The target was a pyrimidine/purine nucleoside phosphorylase from Gallionella sp. Its site consisted mainly of β-strands and adjoining loops, where a hydrophobic pocket lay among charged side chains. The binder was an antibody Fv. All structures and effects on binding described here came from prediction, with no laboratory measurement.

Target sequence: MSDKFENVSVGKIANVFFDGKCVSHSVYFADGTRKTCGVIMPNSQLNFEVGVPELMEITGGTCQVKIKGESAFKTYTAGTSFKVAENSSFDIHAGADAVNYVCSFG

Starting binder: VH: EVQLVESGGGLVQPGRSLTLSCGASGFTLSSYDMHWVRQAPGKGLEWVSGISDDGSRTGYADSVKGRFIISRDNAKNSLYLHMRSLTAEDTALYYCAKVSLNSPGGPGVIAYWGQGTLVTVSS VL: QSVLTQPPSVSAAPGQKVAISCSGSTSYIDDLLISWYQQFPGTAPKLLLYDNNFRPSGIPDRFSGSKSGTSATLGITGLQTGDEAVYFCSTYDKRLNIALFGGGTKLTVL

Here is the predicted structure of the unmutated complex.
Amino acid sequence: MSDKFENVSVGKIANVFFDGKCVSHSVYFADGTRKTCGVIMPNSQLNFEVGVPELMEITGGTCQVKIKGESAFKTYTAGTSFKVAENSSFDIHAGADAVNYVCSFG
Amino acid sequence: EVQLVESGGGLVQPGRSLTLSCGASGFTLSSYDMHWVRQAPGKGLEWVSGISDDGSRTGYADSVKGRFIISRDNAKNSLYLHMRSLTAEDTALYYCAKVSLNSPGGPGVIAYWGQGTLVTVSS
Amino acid sequence: QSVLTQPPSVSAAPGQKVAISCSGSTSYIDDLLISWYQQFPGTAPKLLLYDNNFRPSGIPDRFSGSKSGTSATLGITGLQTGDEAVYFCSTYDKRLNIALFGGGTKLTVL
């Protein structure tokens, strides 16, 4: 996993969720695809709704995630990822450190 | 299932006030930004007002600013639009609308609409 | 103040394709994502596409979207008489908690 995106455009307007507990920027690639890079603040417990499928790559920190329909939370750390199916949702709980992520679509 | 039921519309005289209500079910209102959007007969959609999930941020279209007040009562799962100084130009079907699809990948979108409540402002 | 401009109407025969344009008046629109709504007479609008080109579950893939700068397009292929409706483009600014709607495009399938 690269630490940097190269030759991309970044949307100047941030996506702000849950009163600032999660913040991201859109990143646009030459092939026309979009991802977001974001941060979930420490000790946050958030629920997100998903339309199209999403891949969440954790790039920093530790979180617990429970995807709709699963029975238990699972731990994700830097270098790990999880997929959320279309028309679904997930709970994500950040630990003591901020959680950094990249979200991809499809 | 998400349901939004608007009420409080009716026939009112110009210059009078009216309060619209929207009862929400199938979701926890306090987790979502909410909006009022109106549609005059035979016309397009016009955004009227929005309110953040905790009520701390509100926005208004220029056409209603200073006359309309959006509010929410999260304990009652209800959204309100307090309308003052009504004119014939306010005649419309008023929709309650819910923002959804707010994932880590995006800001969300107005995804769910009620069926609307009709306000007619006429002498 | 930013506006979204759509043609008032478009038409095509069944089986054909159409494109419905949506043009933003200012560069502010460049940084925002576009959604599209379908509205049949007497009904509430229905979300058709979001985030420029994402289809919610249940929307057939003959509906597609794109955005370039301040301009967006809704594409519909394989037109059916049941596609006759008004189509609105829209954008949502979560930070300011405001939304904008285009004037709507009436699609007639002849």
């Amino acid at each position: 996993m690269s630490d940097k995106f190269e030759n991309v455009s970044v949307g100047k307007i941030a996506n702000v969720f849950f009163d600032g507990k999660c913040v991201s920027h859109s990143v646009y690639f030459a092939d026309g695809t979009r991802k977001t890079c974001g941060v979930i603040m420490p000790n946050s417990q958030l629920n997100f709704e998903v339309g199209v499928p999403e891949l969440m790559e954790i790039t920093g920190g530790t979180c617990q995630v429970k995807i709709k329909g699963e029975s238990a939370f699972k731990t994700y750390t830097a270098g790990t990822s999880f997929k959320v199916a279309e028309n679904s949702s997930f709970d994500i709980h950040a630990g003591a450190d901020a959680v950094n992520y990249v979200c991809s679509f499809g | 299932e998400v349901q939004l039921v608007e009420s409080g519309g009716g026939l009112v005289q110009p210059g009078r006030s009216l309060t619209l209500s929207c009862g929400a079910s199938g979701f926890t209102l306090s987790s979502y930004d909410m909006h009022w959007v109106r549609q005059a007969p035979g016309k397009g959609l016009e955004w009227v007002s929005g309110i953040s999930d905790d009520g701390s941020r509100t926005g208004y279209a220029d056409s209603v600013k200073g006359r309309f007040i959006i509010s929410r009562d999260n304990a009652k799962n209800s959204l309100y639009l307090h309308m003052r100084s009504l004119t014939a130009e306010d005649t419309a079907l008023y929709y309650c609308a819910k923002v959804s699809l707010n994932s880590p990948g995006g800001p969300g979108v107005i995804a769910y609409w009620g069926q609307g409540t009709l306000v007619t402002v006429s002498s | 103040q930013s506006v979204l401009t759509q043609p008032p109407s478009v038409s095509a025969a069944p089986g054909q394709k159409v494109a419905i344009s949506c043009s933003g008046s200012t560069s502010y629109i460049d940084d925002l994502l576009i959604s599209w709504y379908q509205q049949f007479p007497g009904t509430a609008p229905k979300l058709l596409l979001y985030d420029n080109n994402f289809r919610p579950s249940g929307i057939p893939d003959r509906f597609s979207g794109s955005k370039s700068g301040t301009s967006a397009t809704l594409g519909i292929t394989g037109l059916q008489t049941g596609d006759e409706a008004v189509y609105f483009c829209s954008t949502y600014d979560k930070r300011l908690n405001i939304a904008l709607f285009g004037g709507g495009t009436k699609l007639t399938v002849l």

Numbering is sequential along each chain. Binder residues are marked heavy or light, and the residues they contact belong to the target.

## Mutant 1

The swaps were heavy Asn102 to Ser, heavy Gly105 to Arg and light Arg55 to Gln. The old residues, respectively, rested against target Phe17, made a backbone hydrogen bond to Arg34 and grazed Val52. The set was predicted to weaken the interaction greatly and was dropped. No reliable pose emerged, although an arginine beside target Arg34 may have caused crowding and repulsion.

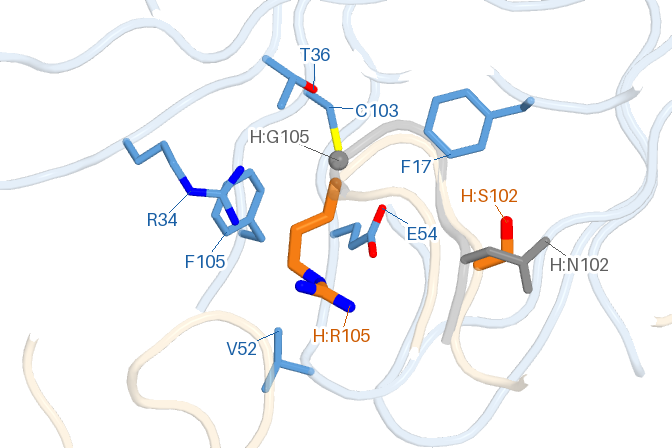
Heavy Gly105 to Arg and Asn102 to Ser near target Phe17 and Arg34, with old side chains gray, new ones orange and target residues blue. In every panel, a dashed line is a polar contact in that particular model; the text follows the consensus of the predictions, so the two can differ.

## Mutant 2

Light Phe54, which lay against target Val52 and Phe105, was changed to Tyr. Here the swap lowered predicted binding, and the starting design remained the running best. Tyrosine kept the same partners, while heavy Arg57 lost its salt bridge to Asp19. The local contacts did not explain the decline.

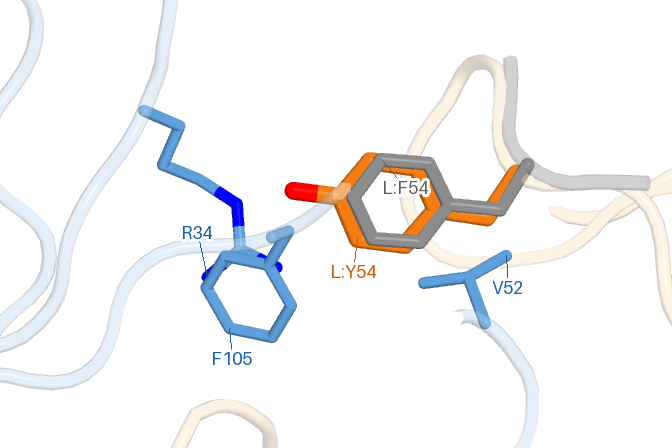
Light Phe54 to Tyr, with target Arg34, Val52 and Phe105.

## Mutant 3

This mutant combined heavy Leu101 to Asn, heavy Pro104 to Phe and light Asp51 to Ala. The leucine had skirted target residues 49–51, the proline had filled the pocket of Phe48, Met56, Phe90 and Tyr101, and the aspartate had paired with Arg34. The modelled result was a large loss of binding, and the swaps were discarded. The complex could not be placed with confidence. Losing proline's compact, rigid ring was one plausible cause.

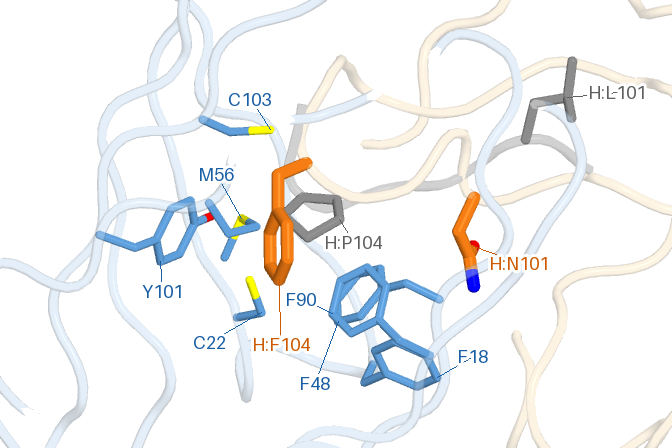
Heavy Pro104 to Phe and Leu101 to Asn, with target Phe48, Met56, Phe90 and Tyr101.

## Mutant 4

Heavy Asp54 to Glu was paired with light Asn53 to Ile. The aspartate had sat near the like-charged target Asp19, and the asparagine had no stable contact. The pair improved predicted binding and became the running best. The glutamate only brushed Asp19, and the isoleucine made no lasting contact. Heavy Leu101 and Gly105 gained backbone hydrogen bonds to target Glu49 and Glu54, while heavy Arg57 and Lys98 lost salt bridges. The longer acid may have eased repulsion, though neither swap was tested alone.

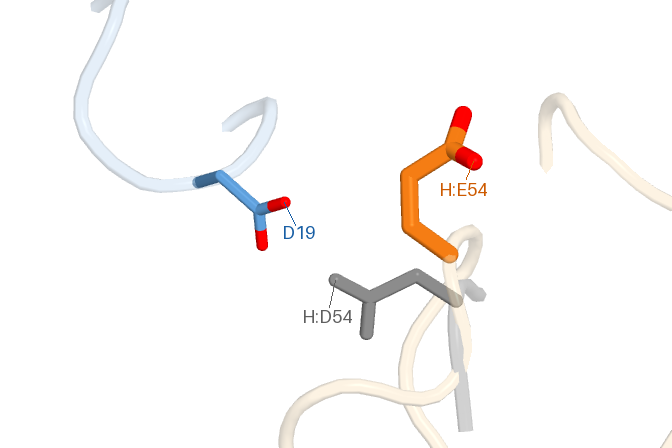
Heavy Asp54 to Glu, with target Asp19.

## Mutant 5

The swaps were heavy Tyr32 to Phe and light Phe54 to Ile. The tyrosine had hydrogen-bonded to target Glu49, and the phenylalanine had covered Val52 and Phe105. Computed binding was much worse, so neither was kept. Heavy Phe32 lacked the hydrogen bond, light Ile54 no longer reached Phe105, and the backbone bonds just gained disappeared. Removing a hydroxyl and an aromatic contact together may have loosened the fit.

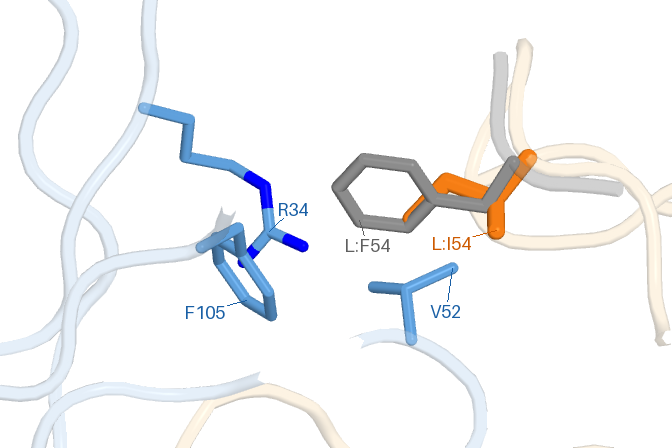
Light Phe54 to Ile, with target Val52 and Phe105.

## Mutant 6

Heavy Asp53, also close to the negative charge of target Asp19, was changed to Thr. Binding was predicted to be better, and this mutant became the running best. Threonine hydrogen-bonded to Asp19 through both side chain and backbone, and heavy Glu54 and Ser56 added backbone bonds. Replacing a repelling charge with a small donor probably let CDR-H2 close around the target carboxylate.

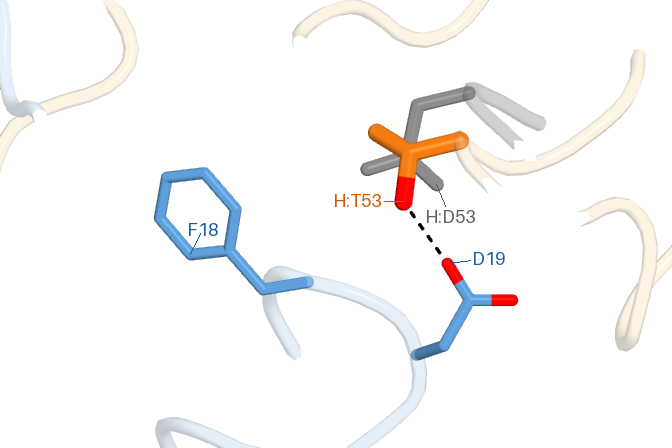
Heavy Asp53 to Thr, with target Phe18 and Asp19.

## Mutant 7

Heavy Leu101, whose backbone bonded to target Glu49, was changed to Glu. This swap sharply weakened the modelled interaction and was rejected. No dependable pose was obtained. The position probably suited a nonpolar side chain, and an acid may also have been repelled by Glu49.

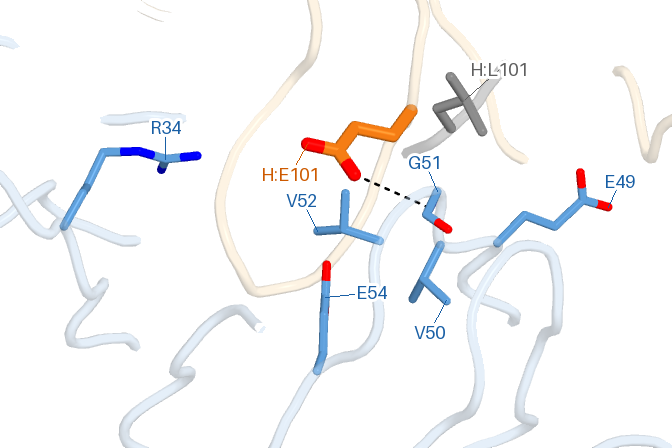
Heavy Leu101 to Glu, with target Glu49, Val50 and Gly51.

## Mutant 8

The swaps were heavy Ser31 to Asn, Leu101 to Phe and Gly105 to Ala. The serine had grazed target Phe18, the leucine's backbone had bonded to Glu49, and the glycine's to Arg34 and Glu54. Here the combination raised predicted binding and became the running best. Heavy Phe101 kept its bond and lay against Gly51, heavy Ala105 reached target Phe105 while holding Arg34, and heavy Asn31 remained peripheral. Added nonpolar packing may have outweighed the lost polar contacts, including the hydrogen bond from heavy Tyr32, but no swap could take sole credit.

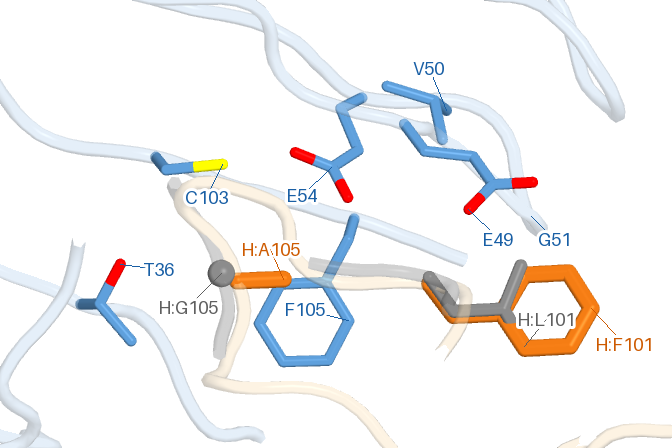
Heavy Gly105 to Ala and Leu101 to Phe, with target Glu49, Gly51 and Phe105.

## Mutant 9

This mutant carried heavy Asn31 to Leu, Ser52 to Tyr and Asn102 to Tyr. The old residues had, in order, brushed target Phe18 and Asn47, hydrogen-bonded to Asp19 and paired with the Glu49 backbone. A loss of binding was predicted, and the running best stood. Heavy Tyr102 gained contacts with Phe17 and Phe18, but the other new residues made none that persisted. Heavy Thr53 also lost its backbone bond to Asp19, suggesting that a bulky neighbor disturbed the loop.

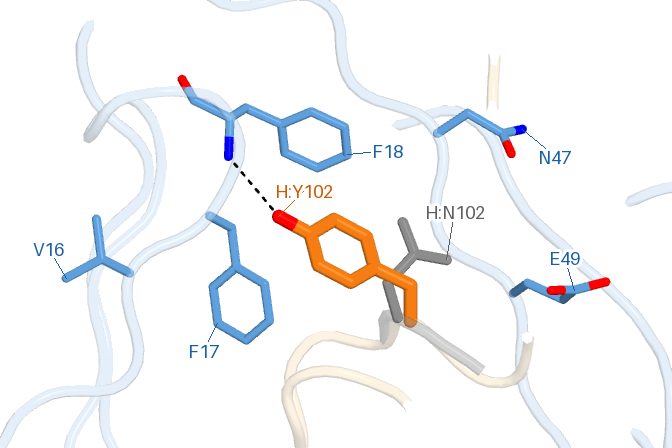
Heavy Asn102 to Tyr, with target Phe17, Phe18 and Glu49.

## Mutant 10

The swaps were heavy Glu54 to Thr, heavy Phe101 to Lys and light Asp31 to Ser. The glutamate had contacted target Asp19, the phenylalanine Glu49 and Gly51, and the aspartate, faintly, Tyr28. Together they weakened predicted binding greatly and were discarded. The lysine reached Asn47 and Glu49 but formed no salt bridge and gave up the backbone bond. The threonine bonded to Asp19 while neighboring backbone bonds were lost. Both heavy-chain loops appeared to fit less well.

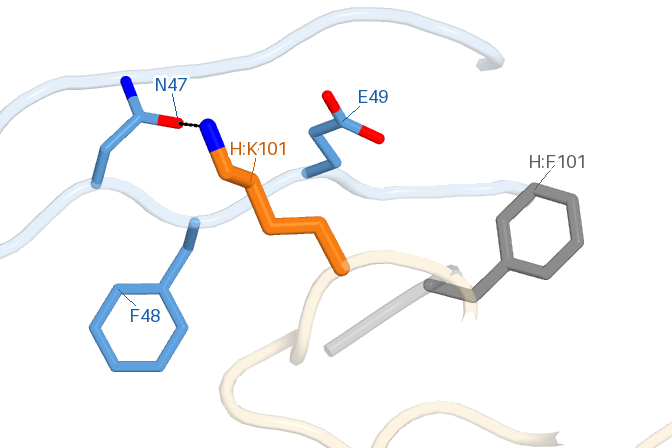
Heavy Phe101 to Lys, with target Asn47, Phe48 and Glu49, and the old binder laid onto the new pose.

## Mutant 11

Heavy Thr53 to Pro, Ser56 to Gly and Ala105 to Gly were made together. The threonine and serine had hydrogen-bonded to target Asp19, and the alanine had touched Phe105. Modelled binding worsened, leaving the running best unchanged. Heavy Pro53 lost its bonds to Asp19, heavy Gly56 kept only its backbone bond, and heavy Gly105 missed target Phe105. Proline has neither a hydroxyl nor a backbone NH to donate, which probably contributed.

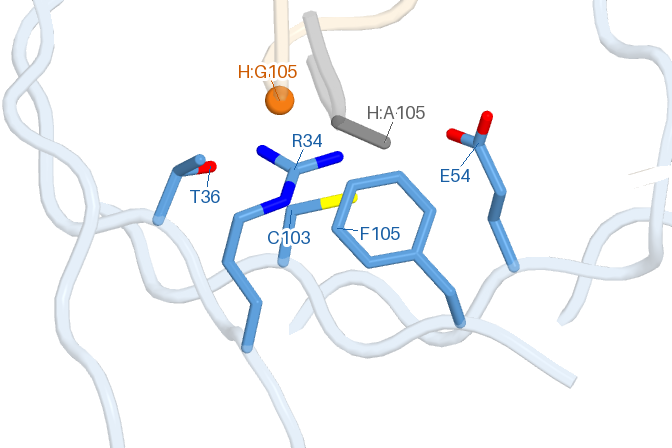
Heavy Ala105 to Gly, with target Arg34 and Phe105.

## Mutant 12

Heavy Ala105 to Thr accompanied light Asp31 to Glu. The alanine had contacted target Arg34 and Phe105, and the aspartate had grazed Tyr28. Binding was predicted to be comparable, and the pair was not adopted. The threonine added a hydrogen bond to target Glu54 and packing against Cys103, while the glutamate settled against Tyr28. A slightly larger residue seemed to fit at heavy 105, but the extra contacts brought no net gain.

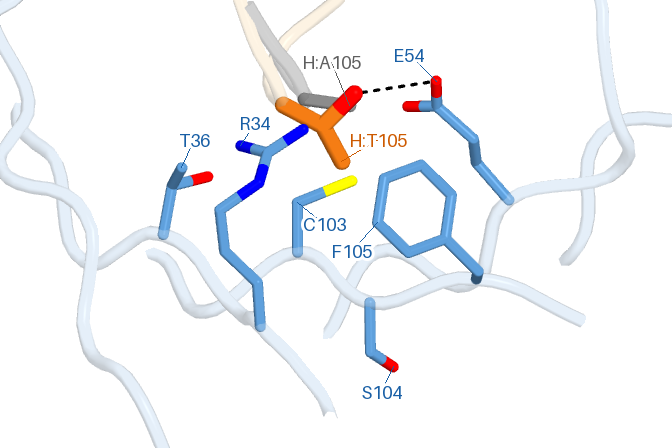
Heavy Ala105 to Thr, with target Glu54, Cys103 and Phe105.

## Mutant 13

The swaps were light Asp51 to Ala and Arg95 to Pro, at positions in marginal contact with target Arg34 and Ile13, respectively. They weakened the computed interaction and were dropped. The alanine made no stable contact. The proline leaned on Ile13, but light Lys94 lost its bond to that residue's backbone. A reshaped CDR-L3 or the missing charge near Arg34 could have been responsible.

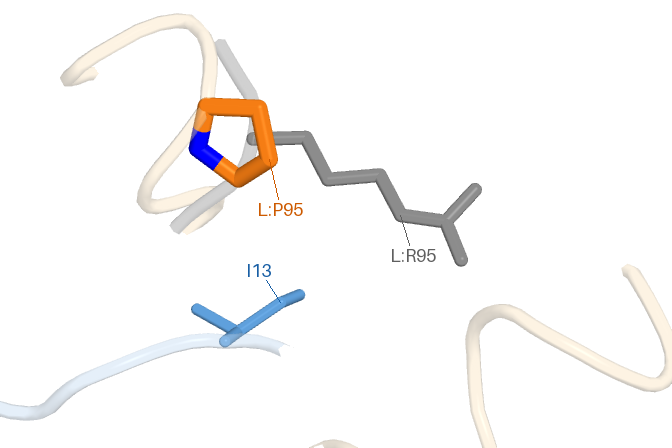
Light Arg95 to Pro, with target Ile13.

## Mutant 14

Heavy Asn31 to Gly was combined with light Tyr50 to Leu. The asparagine had brushed target Phe18 and Asn47, and the tyrosine Gly51 and Val52. Here predicted binding held about steady, and the running best was retained. The glycine still grazed Phe18, the leucine had no lasting partner, and contacts elsewhere were both gained and lost. Both old side chains probably contributed little.

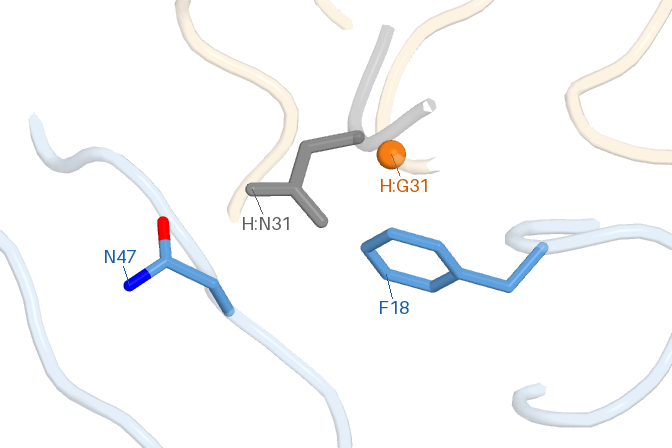
Heavy Asn31 to Gly, with target Phe18 and Asn47.

## Mutant 15

The swaps were heavy Asn31 to Ser, heavy Glu54 to Arg and light Leu33 to Phe. The asparagine had been peripheral, the glutamate had contacted target Asp19, and the leucine had grazed Arg34. The expected result was a loss of binding, so the set was rejected. The serine stayed peripheral and the phenylalanine packed against Arg34. The arginine formed no salt bridge with Asp19 and approached target Lys21, the glutamate's earlier partner, where repulsion may have been costly.

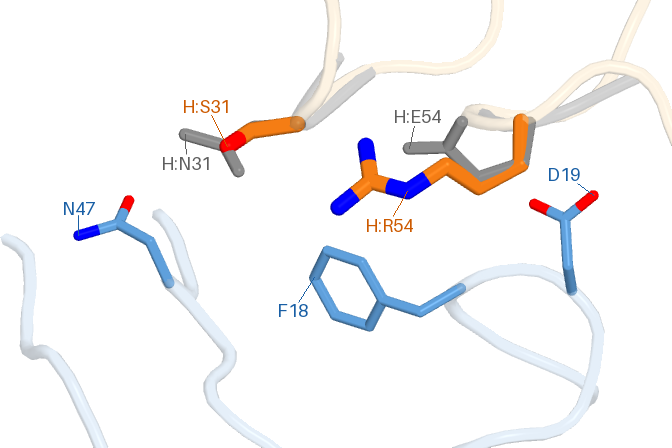
Heavy Glu54 to Arg and Asn31 to Ser, with target Phe18, Asp19 and Asn47.

## Mutant 16

This mutant combined heavy Asn31 to Tyr, Gly55 to Gln and Ser103 to Arg. The asparagine had brushed target Phe18 and Asn47, the glycine's backbone had bonded to Asp19, and the serine had touched Val50 and hydrogen-bonded to target Glu54. The swaps weakened predicted binding severely and were not kept. The tyrosine met Asn47 and the glutamine preserved the backbone bond. The arginine formed a salt bridge with target Glu54 but lay near Arg34, so bulk and repulsion may have outweighed that gain.

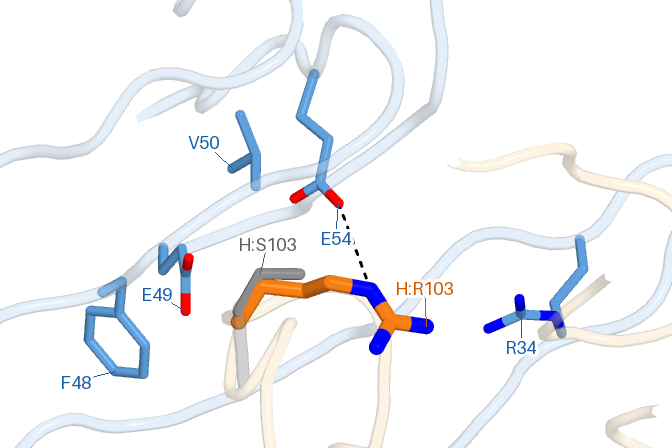
Heavy Ser103 to Arg, with target Arg34, Val50 and Glu54.

## Mutant 17

The swaps were heavy Thr53 to Asn, Ser100 to Leu and Ala105 to Tyr. The threonine had engaged target Phe18 and Asp19, the serine had grazed Glu49, and the alanine had contacted Arg34 and Phe105. Computed binding was far worse, and the running best stood. The tyrosine spread across Arg34 and target residues 103–105, the asparagine bonded to the Phe18 and Asp19 backbone, and the leucine added little. Heavy Ser56 and Lys98 lost polar contacts, possibly because the large ring shifted the binder.

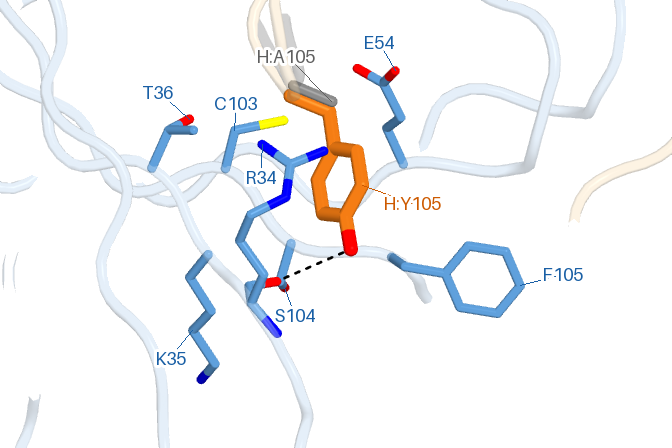
Heavy Ala105 to Tyr, with target Arg34, Cys103, Ser104 and Phe105.

## Mutant 18

Heavy Ser56 to Arg was paired with heavy Ser103 to Phe. The serines had hydrogen-bonded to target Asp19 and Glu54, respectively. Binding was predicted to be poorer, and the pair was discarded. The phenylalanine entered the pocket where heavy Pro104 had packed, while the arginine merely lay against Asp19 and neighboring backbone bonds vanished. The lost hydrogen bonds probably cost more than the aromatic packing returned.

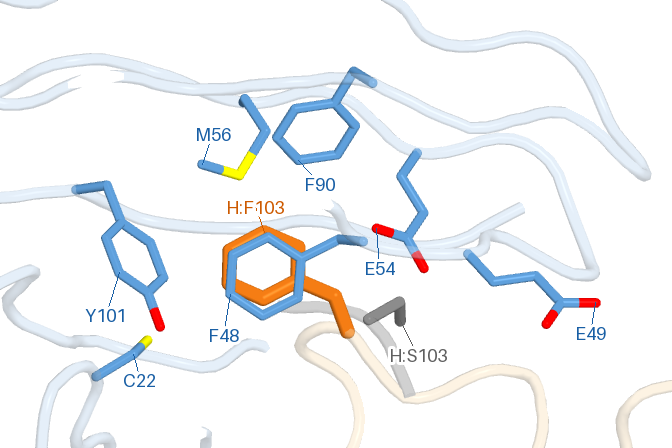
Heavy Ser103 to Phe, with target Phe48, Met56, Phe90 and Tyr101.

## Final design and target preferences

Mutant 8 was the overall best, with a confidently modelled interface and far better predicted binding than the start. It carried heavy Ser31 to Asn, Asp53 to Thr, Asp54 to Glu, Leu101 to Phe and Gly105 to Ala, plus light Asn53 to Ile.

Final binder: VH: EVQLVESGGGLVQPGRSLTLSCGASGFTLSNYDMHWVRQAPGKGLEWVSGISTEGSRTGYADSVKGRFIISRDNAKNSLYLHMRSLTAEDTALYYCAKVSFNSPAGPGVIAYWGQGTLVTVSS VL: QSVLTQPPSVSAAPGQKVAISCSGSTSYIDDLLISWYQQFPGTAPKLLLYDNIFRPSGIPDRFSGSKSGTSATLGITGLQTGDEAVYFCSTYDKRLNIALFGGGTKLTVL

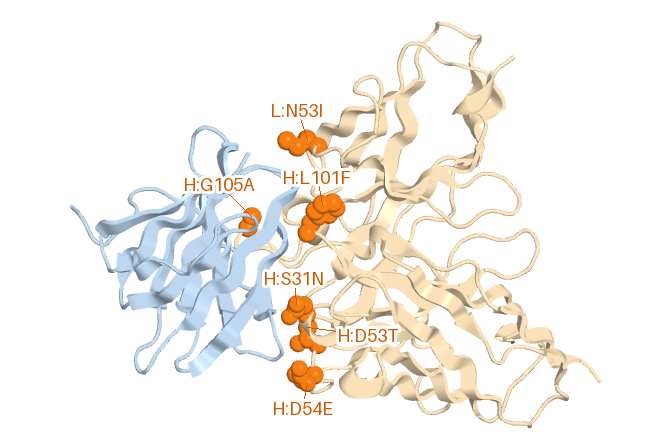
The final complex, with the target pale blue, the binder pale orange and side chains that differ from the start as orange spheres.

The predictions favored an interface carried by two heavy-chain loops. In CDR-H2, heavy residues 52–56 surrounded target Asp19 with hydrogen bonds, best supplied by serine at 52 and 56, threonine at 53 and the backbone. Removing the acid at heavy 53 was the only gain traced to a single swap. In CDR-H3, the favored pattern was a nonpolar residue at heavy 101 beside target Gly51, serine at heavy 103 bonding to target Glu54, proline at heavy 104 in the hydrophobic pocket, and alanine or threonine at heavy 105 against target Phe105. Light Phe54 was best left against target Val52 and Phe105.

The predictions disfavored charge at heavy 101, bulk at heavy 52, 103 and 105, and arginines introduced near target Asp19, Lys21 or Arg34, although most of this evidence came from combined swaps. Extra contacts were generally not favored when they came at the expense of the hydrogen bonds around target Asp19.